Engineer: The target is a YD repeat-containing protein from Kribbella: MVRWTPDGGIIYLTESDLLYFDAQGLPVWRRSGDFLGWSIEAVTGETVTLELGDWEGNSESVTYALKDGEPT

The starting nanobody, numbered sequentially, is: QVQLQESGGGLVQPGGSLRLSCAASGRTSGIAAASWFRQAPGKEREFVATATLSDGTAFYADSVQGRFTVSRDNAKNTVYLQMNSLKPEDTAVYYCAIGKLGPGGRFTTYWGQGTQVTVSS

Computed backbone of the complex, before any changes:
Amino acid sequence: MVRWTPDGGIIYLTESDLLYFDAQGLPVWRRSGDFLGWSIEAVTGETVTLELGDWEGNSESVTYALKDGEPT
Amino acid sequence: QVQLQESGGGLVQPGGSLRLSCAASGRTSGIAAASWFRQAPGKEREFVATATLSDGTAFYADSVQGRFTVSRDNAKNTVYLQMNSLKPEDTAVYYCAIGKLGPGGRFTTYWGQGTQVTVSS
Repeated sequence: MVRWTPDGGIIYLTESDLLYFDAQGLPVWRRSGDFLGWSIEAVTGETVTLELGDWEGNSESVTYALKDGEPT
Repeated sequence: QVQLQESGGGLVQPGGSLRLSCAASGRTSGIAAASWFRQAPGKEREFVATATLSDGTAFYADSVQGRFTVSRDNAKNTVYLQMNSLKPEDTAVYYCAIGKLGPGGRFTTYWGQGTQVTVSS
């Protein structure tokens, strides 16, 4: 799954990784984890929010800072 | 601690093809991303392409999409830029940049010295 940031950066989500490339196209960080079933819910100029929902209407979300890939 | 050498540049006619190489040496463990940039005389350096080296997924500037392809040879620690359907506006010095993973999953960027590509009749 790929999403663009408002300033032209790239967020790349796989089953095992979340990657951020800045607006100049340079790699900034990679966060490894279990992302199976997660999707990119929202992207701002400073954050990315992932969501994991189930078919019963429950959901979890987590937000990472684009600056360093750390949870907020 | 990582050295990069670009090669494969040269003079080519419009519509021609070139393949650039970026060979990494030194402390190459943890290299996980590569990017290509170019700078024409009197212009700012511009993004060309970037790729993850784990699965080879690549992202391209609009001006080169469909004409340029990034690839890799992990055994040689080498990243390639295949440039097809070259145009005079592709004339530039091309730079390789690689991302090496460090603490906290943060990339450190290393730059090559550049290789000249000239597209001219």

Analyst: All structures and binding outcomes here are predictions from a modeled interface, not measurements.

Engineer: What happens with valine in place of Ala33, a CDR1 residue resting on the target's Pro27?

Analyst: Predicted affinity is about the same, so the starting design remains the baseline. Valine also reaches target Phe21, but binder Ser35 and Thr50 lose hydrogen bonds to the target's Gly25 backbone, perhaps cancelling the gain.

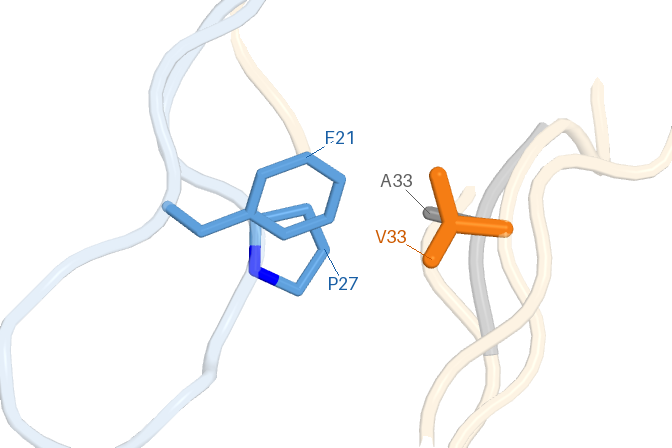
Valine (orange) replaces binder Ala33 (gray) beside target Phe21 and Pro27 (blue). The close-ups each come from a single predicted structure, whose polar contacts are dashed; only those that persist from model to model count as bonds in the text.

Engineer: In CDR3, Phe107 lies across target Pro27, Val28, Trp29 and Arg30, with a backbone hydrogen bond to Val28. What about glycine in its place?

Analyst: Predicted affinity decreases sharply, and no reliable bound arrangement emerges. Removing the ring probably strips away broad packing and loosens the backbone pairing.

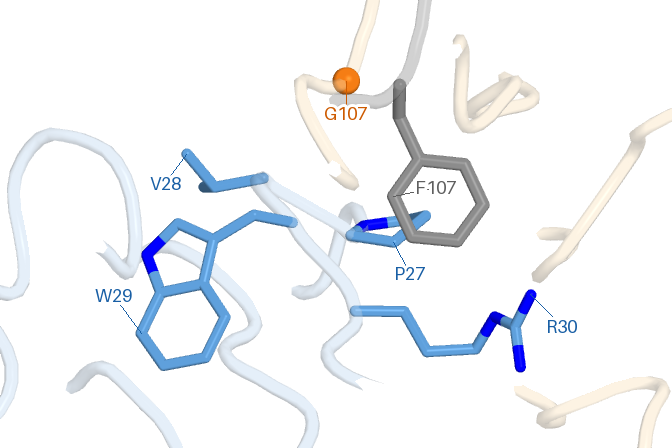
Glycine in place of binder Phe107, with target Pro27 through Arg30.

Engineer: And valine in place of CDR3's Leu101, which leans on target Arg30?

Analyst: This is expected to be a much weaker binder. Its placement is uncertain, but the shorter, beta-branched valine may fail to reach the arginine.

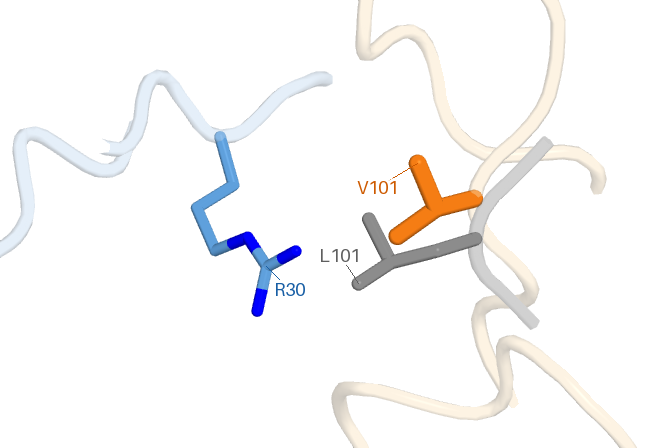
Valine in place of binder Leu101, with target Arg30.

Engineer: Suppose glutamate replaces Leu101, with tryptophan in place of CDR2's Thr57, which touches and hydrogen-bonds to target Tyr12?

Analyst: Predicted affinity increases, and this design becomes the baseline. Glu101 forms a salt bridge with target Arg30, while Trp57 gives up the hydrogen bond but covers target Val2, Tyr12 and Phe21. Charge pairing and wider nonpolar burial could both help, though their contributions cannot be separated here.

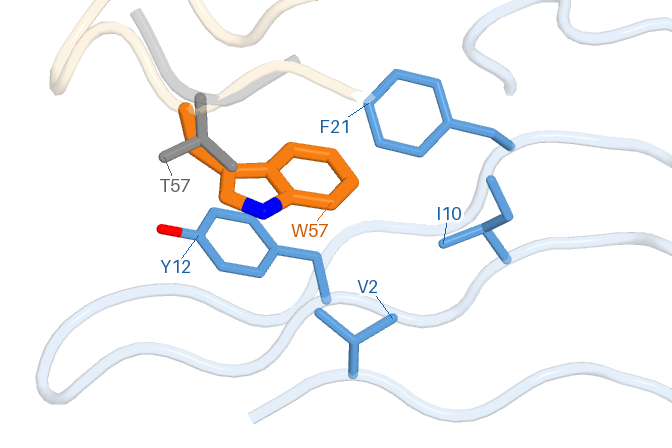
Tryptophan in place of binder Thr57, with target Val2, Ile10, Tyr12 and Phe21.

Engineer: Gly102 in CDR3 has no lasting contact with the target. What does alanine do there?

Analyst: The substitution is computed to be unfavorable. Alanine makes no steady contact either, so contacts don't explain it. The loop may need glycine's backbone freedom.

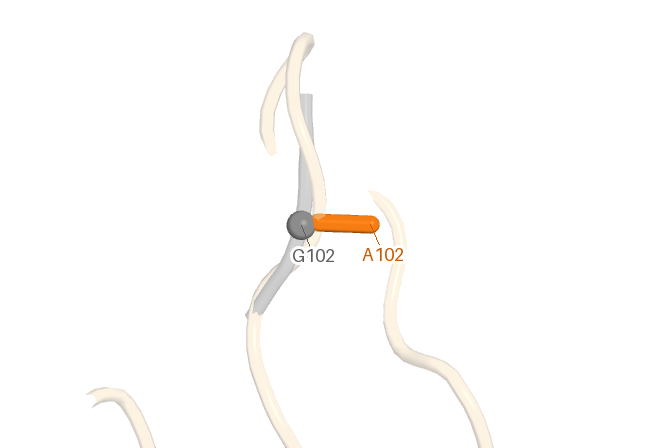
Alanine in place of binder Gly102, with no target residue close enough to show.

Engineer: How about histidine in place of CDR3's Gly104, which only grazes target Arg30, Asp68 and Glu70?

Analyst: Predicted binding is essentially unchanged, so glycine stays. Histidine brushes the same residues and target Arg31, apparently too lightly to matter.

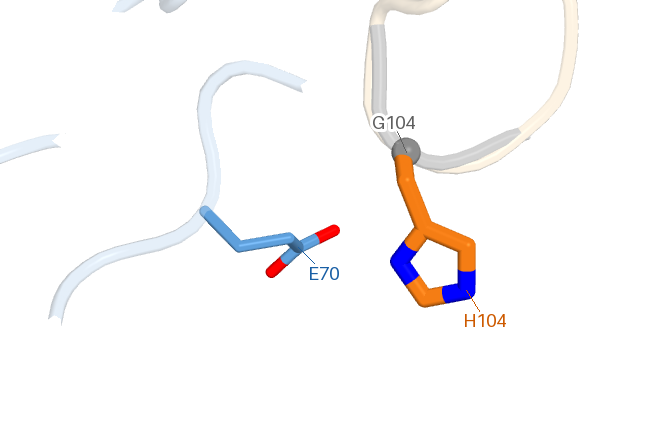
Histidine in place of binder Gly104, with target Glu70.

Engineer: And asparagine in place of that same Gly104?

Analyst: It is computed to be roughly neutral and is not kept. Asparagine only skims target Glu70, suggesting a tolerant position at the interface's edge.

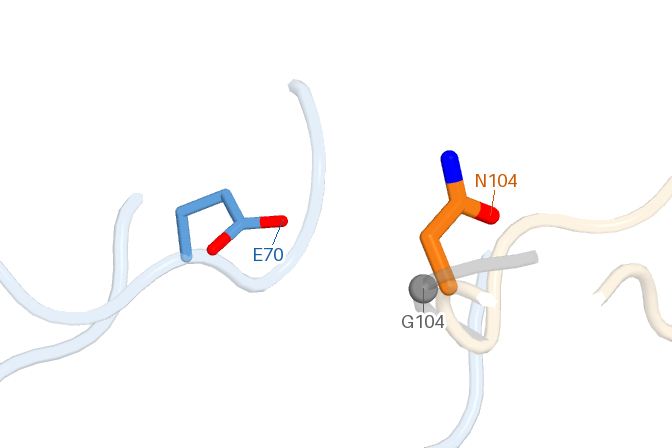
Asparagine in place of binder Gly104, with target Glu70.

Engineer: What about serine in place of Gly99, a CDR3 residue just within reach of target Pro27?

Analyst: It is predicted to boost binding and joins the baseline. Serine settles against Pro27, plausibly filling a small gap. Nearby contacts shift too: the hydrogen bond to target Gly25 passes from binder Ser35 to Thr50, binder Phe59 gains target Phe21 and Gly25, and binder Phe37 loses target Gln24 and Gly25.

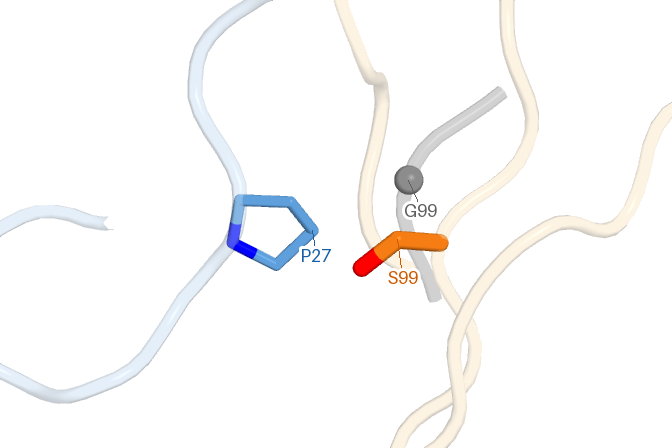
Serine in place of binder Gly99, with target Pro27.

Engineer: CDR2's Phe59 now sits against target Ile10, Phe21 and Gly25. How does tryptophan fare in its place?

Analyst: Predicted affinity decreases. Tryptophan keeps those partners and adds target Trp4, so the contacts alone don't account for the loss. The larger ring may fit less comfortably.

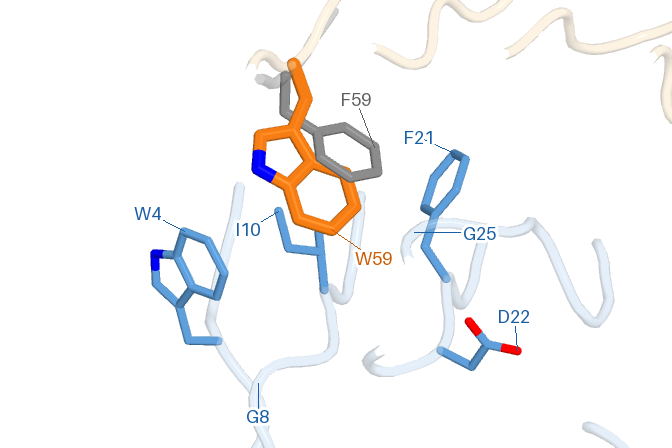
Tryptophan in place of binder Phe59, with target Trp4, Ile10, Phe21 and Gly25.

Engineer: Back at binder Ala33, on target Pro27, what does isoleucine do?

Analyst: Expected affinity holds about level, and alanine stays. Isoleucine adds target Leu19 and Phe21, but binder Thr50 loses its hydrogen bond, and binder Thr52 and Asp55 lose some packing. As with valine, extra bulk seems to trade one contact for another.

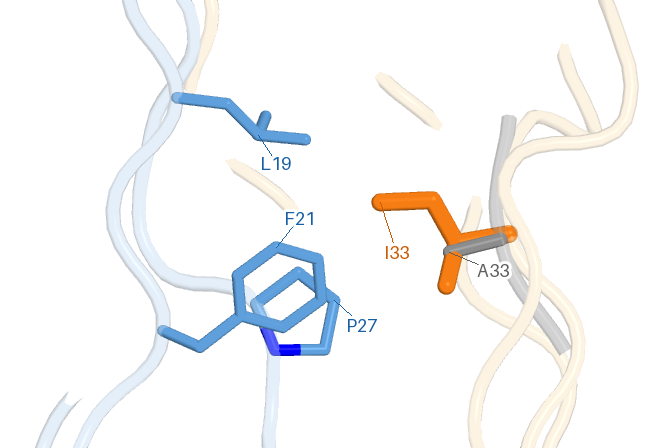
Isoleucine in place of binder Ala33, with target Leu19, Phe21 and Pro27.

Engineer: CDR3's Gly105 makes a backbone-to-backbone hydrogen bond with target Arg30. What if leucine takes its place?

Analyst: That is predicted to diminish binding, although the hydrogen bond survives and leucine reaches target Arg31. The cost isn't evident from the contacts, but a side chain might strain this part of the loop.

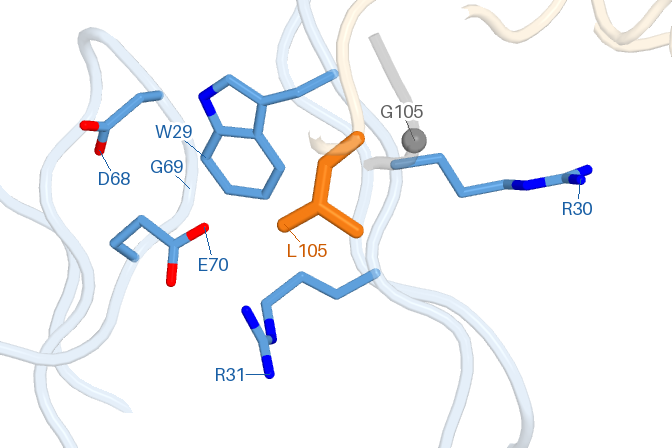
Leucine in place of binder Gly105, with target Trp29, Arg30, Arg31 and Asp68 through Glu70.

Engineer: What about valine in place of binder Trp57, which covers target Val2, Tyr12 and Phe21?

Analyst: Predicted affinity decreases steeply, and the nanobody cannot be placed with confidence. Valine probably cannot span this patch, and it also lacks the hydroxyl that the original threonine could offer Tyr12.

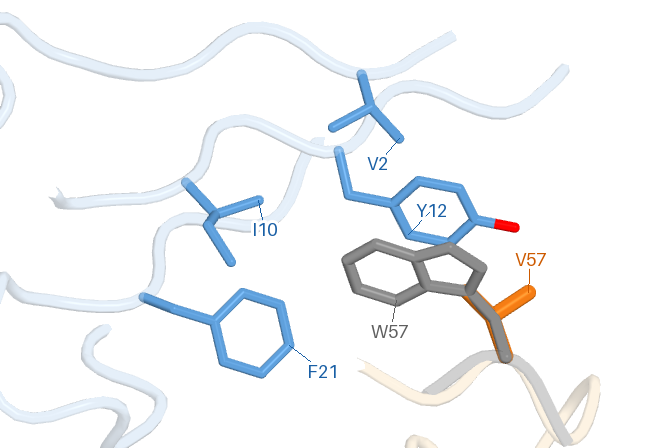
Valine in place of binder Trp57, with target Val2, Ile10, Tyr12 and Phe21.

Engineer: Take tyrosine in place of binder Phe59, on target Ile10, Phe21 and Gly25, plus valine in place of CDR3's Thr109, which grazes target Leu26. What follows?

Analyst: The design is expected to be a weaker binder. Val109 rests on target Leu26, while Tyr59 touches target Trp4 and Ile10 but leaves Phe21 and Gly25. The added hydroxyl may displace the ring, though either substitution could be responsible.

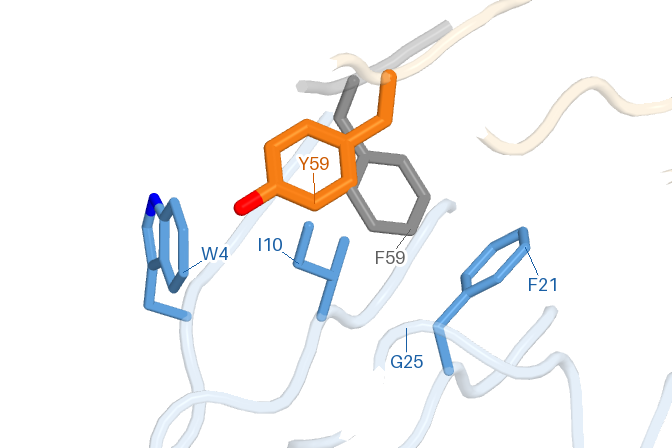
Tyrosine in place of binder Phe59, with target Trp4, Ile10, Phe21 and Gly25.

Engineer: And valine in place of binder Trp57, over the target's Tyr12 patch, with threonine in place of binder Gly105, the backbone partner of target Arg30?

Analyst: The pair is computed to be strongly unfavorable, with no dependable bound structure. Valine alone already causes a large predicted loss, so threonine's share is unknown.

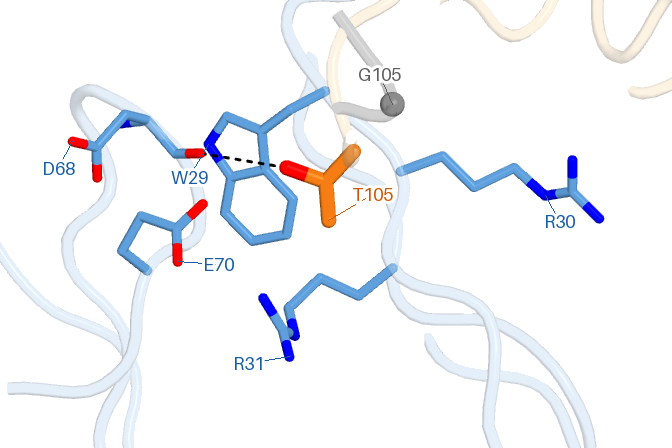
Threonine in place of binder Gly105, with target Trp29, Arg30, Arg31, Asp68 and Glu70.

Engineer: How about lysine in place of binder Phe59, on target Ile10 and Phe21, with tyrosine in place of binder Phe107, along target Pro27 through Arg30?

Analyst: Predicted affinity decreases greatly, and the geometry is too uncertain to assign contacts. Lysine would bring a charge to a nonpolar patch, and tyrosine might bury a hydroxyl without a partner. Neither is tested alone.

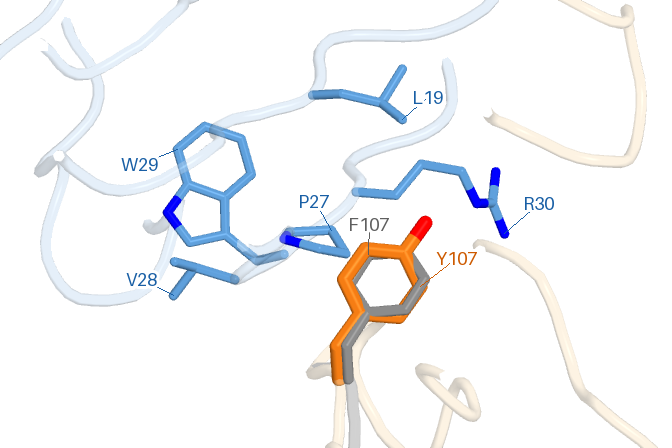
Tyrosine in place of binder Phe107, with target Leu19 and Pro27 through Arg30.

Engineer: Thr52 in CDR2 touches target Tyr12 and Phe21. What does leucine do in its place?

Analyst: This design is expected to be a stronger binder and becomes the baseline. Leucine keeps target Tyr12 and exchanges Phe21 for Leu19, while binder Thr109 settles onto target Leu26. A longer, nonpolar side chain likely suits this hydrophobic strand surface better.

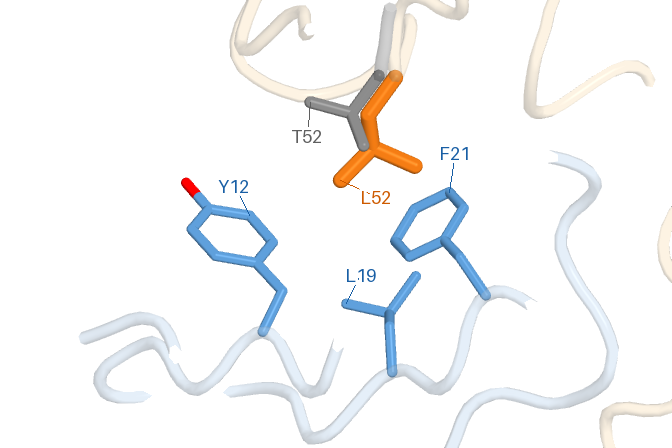
Leucine in place of binder Thr52, with target Tyr12, Leu19 and Phe21.

Engineer: Binder Trp57 now spans target Val2, Ile10, Tyr12 and Phe21. What about methionine there?

Analyst: It is predicted to diminish binding severely. Methionine retains only target Tyr12. Together with the valine result, this suggests that hydrophobicity is not enough and the broad, flat ring matters.

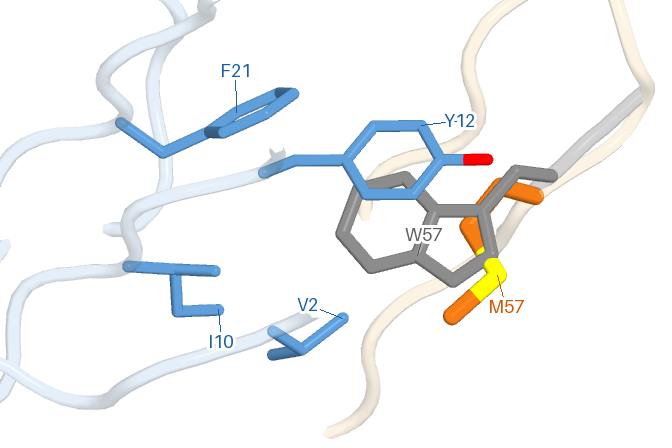
Methionine in place of binder Trp57, with target Val2, Ile10, Tyr12 and Phe21.

Engineer: What about arginine in place of binder Gly105 and isoleucine in place of binder Phe107, which pair with the backbones of target Arg30 and Val28, respectively?

Analyst: The combination is computed to be highly unfavorable. Both backbone hydrogen bonds disappear, and Ile107 misses target Arg30. Arg105 forms a salt bridge with target Glu70 but lies against target Arg30 and Arg31, close to the latter's positive charge. Lost pairing and repulsion may outweigh the bridge, though neither substitution can be singled out.

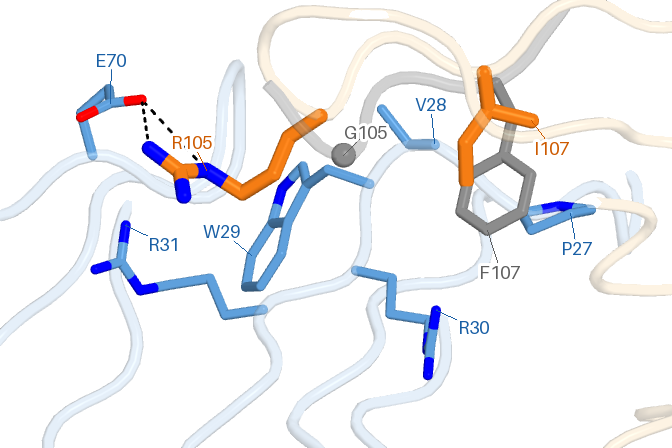
Isoleucine in place of binder Phe107 and arginine in place of Gly105, with target Pro27 through Arg31 and Glu70.

Engineer: Which design is best overall?

Analyst: The one carrying Leu52, Trp57, Ser99 and Glu101. It is expected to be a much stronger binder than the start, with moderate confidence in its modeled interface: QVQLQESGGGLVQPGGSLRLSCAASGRTSGIAAASWFRQAPGKEREFVATALLSDGWAFYADSVQGRFTVSRDNAKNTVYLQMNSLKPEDTAVYYCAISKEGPGGRFTTYWGQGTQVTVSS

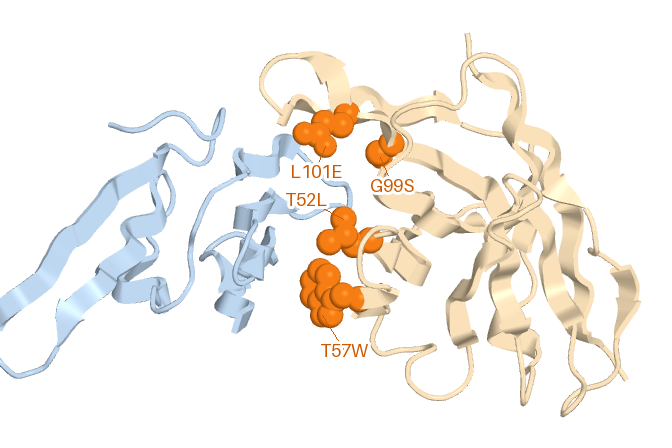
The final complex, with the target pale blue, the binder pale orange and the substituted side chains as orange spheres.

Engineer: What does this target want from a binder?

Analyst: The predictions favor nonpolar coverage of target Val2, Ile10, Tyr12, Leu19 and Phe21 by CDR2: a broad tryptophan ring at 57, leucine at 52 and phenylalanine at 59. In CDR3, they favor Phe107 across target Pro27 through Arg30, backbone hydrogen bonds from Gly105 and Phe107, and a small serine at 99 against target Pro27. Binder Glu101 complements target Arg30, although its predicted benefit appears only together with Trp57.

They disfavor valine or methionine at binder position 57, tryptophan at 59, valine at 101, losing the ring at 107, and adding side chains at 102 or 105. Extra bulk at 33 or 104 brings no clear predicted gain. An added contact is best judged alongside the packing and backbone pairing it may disturb.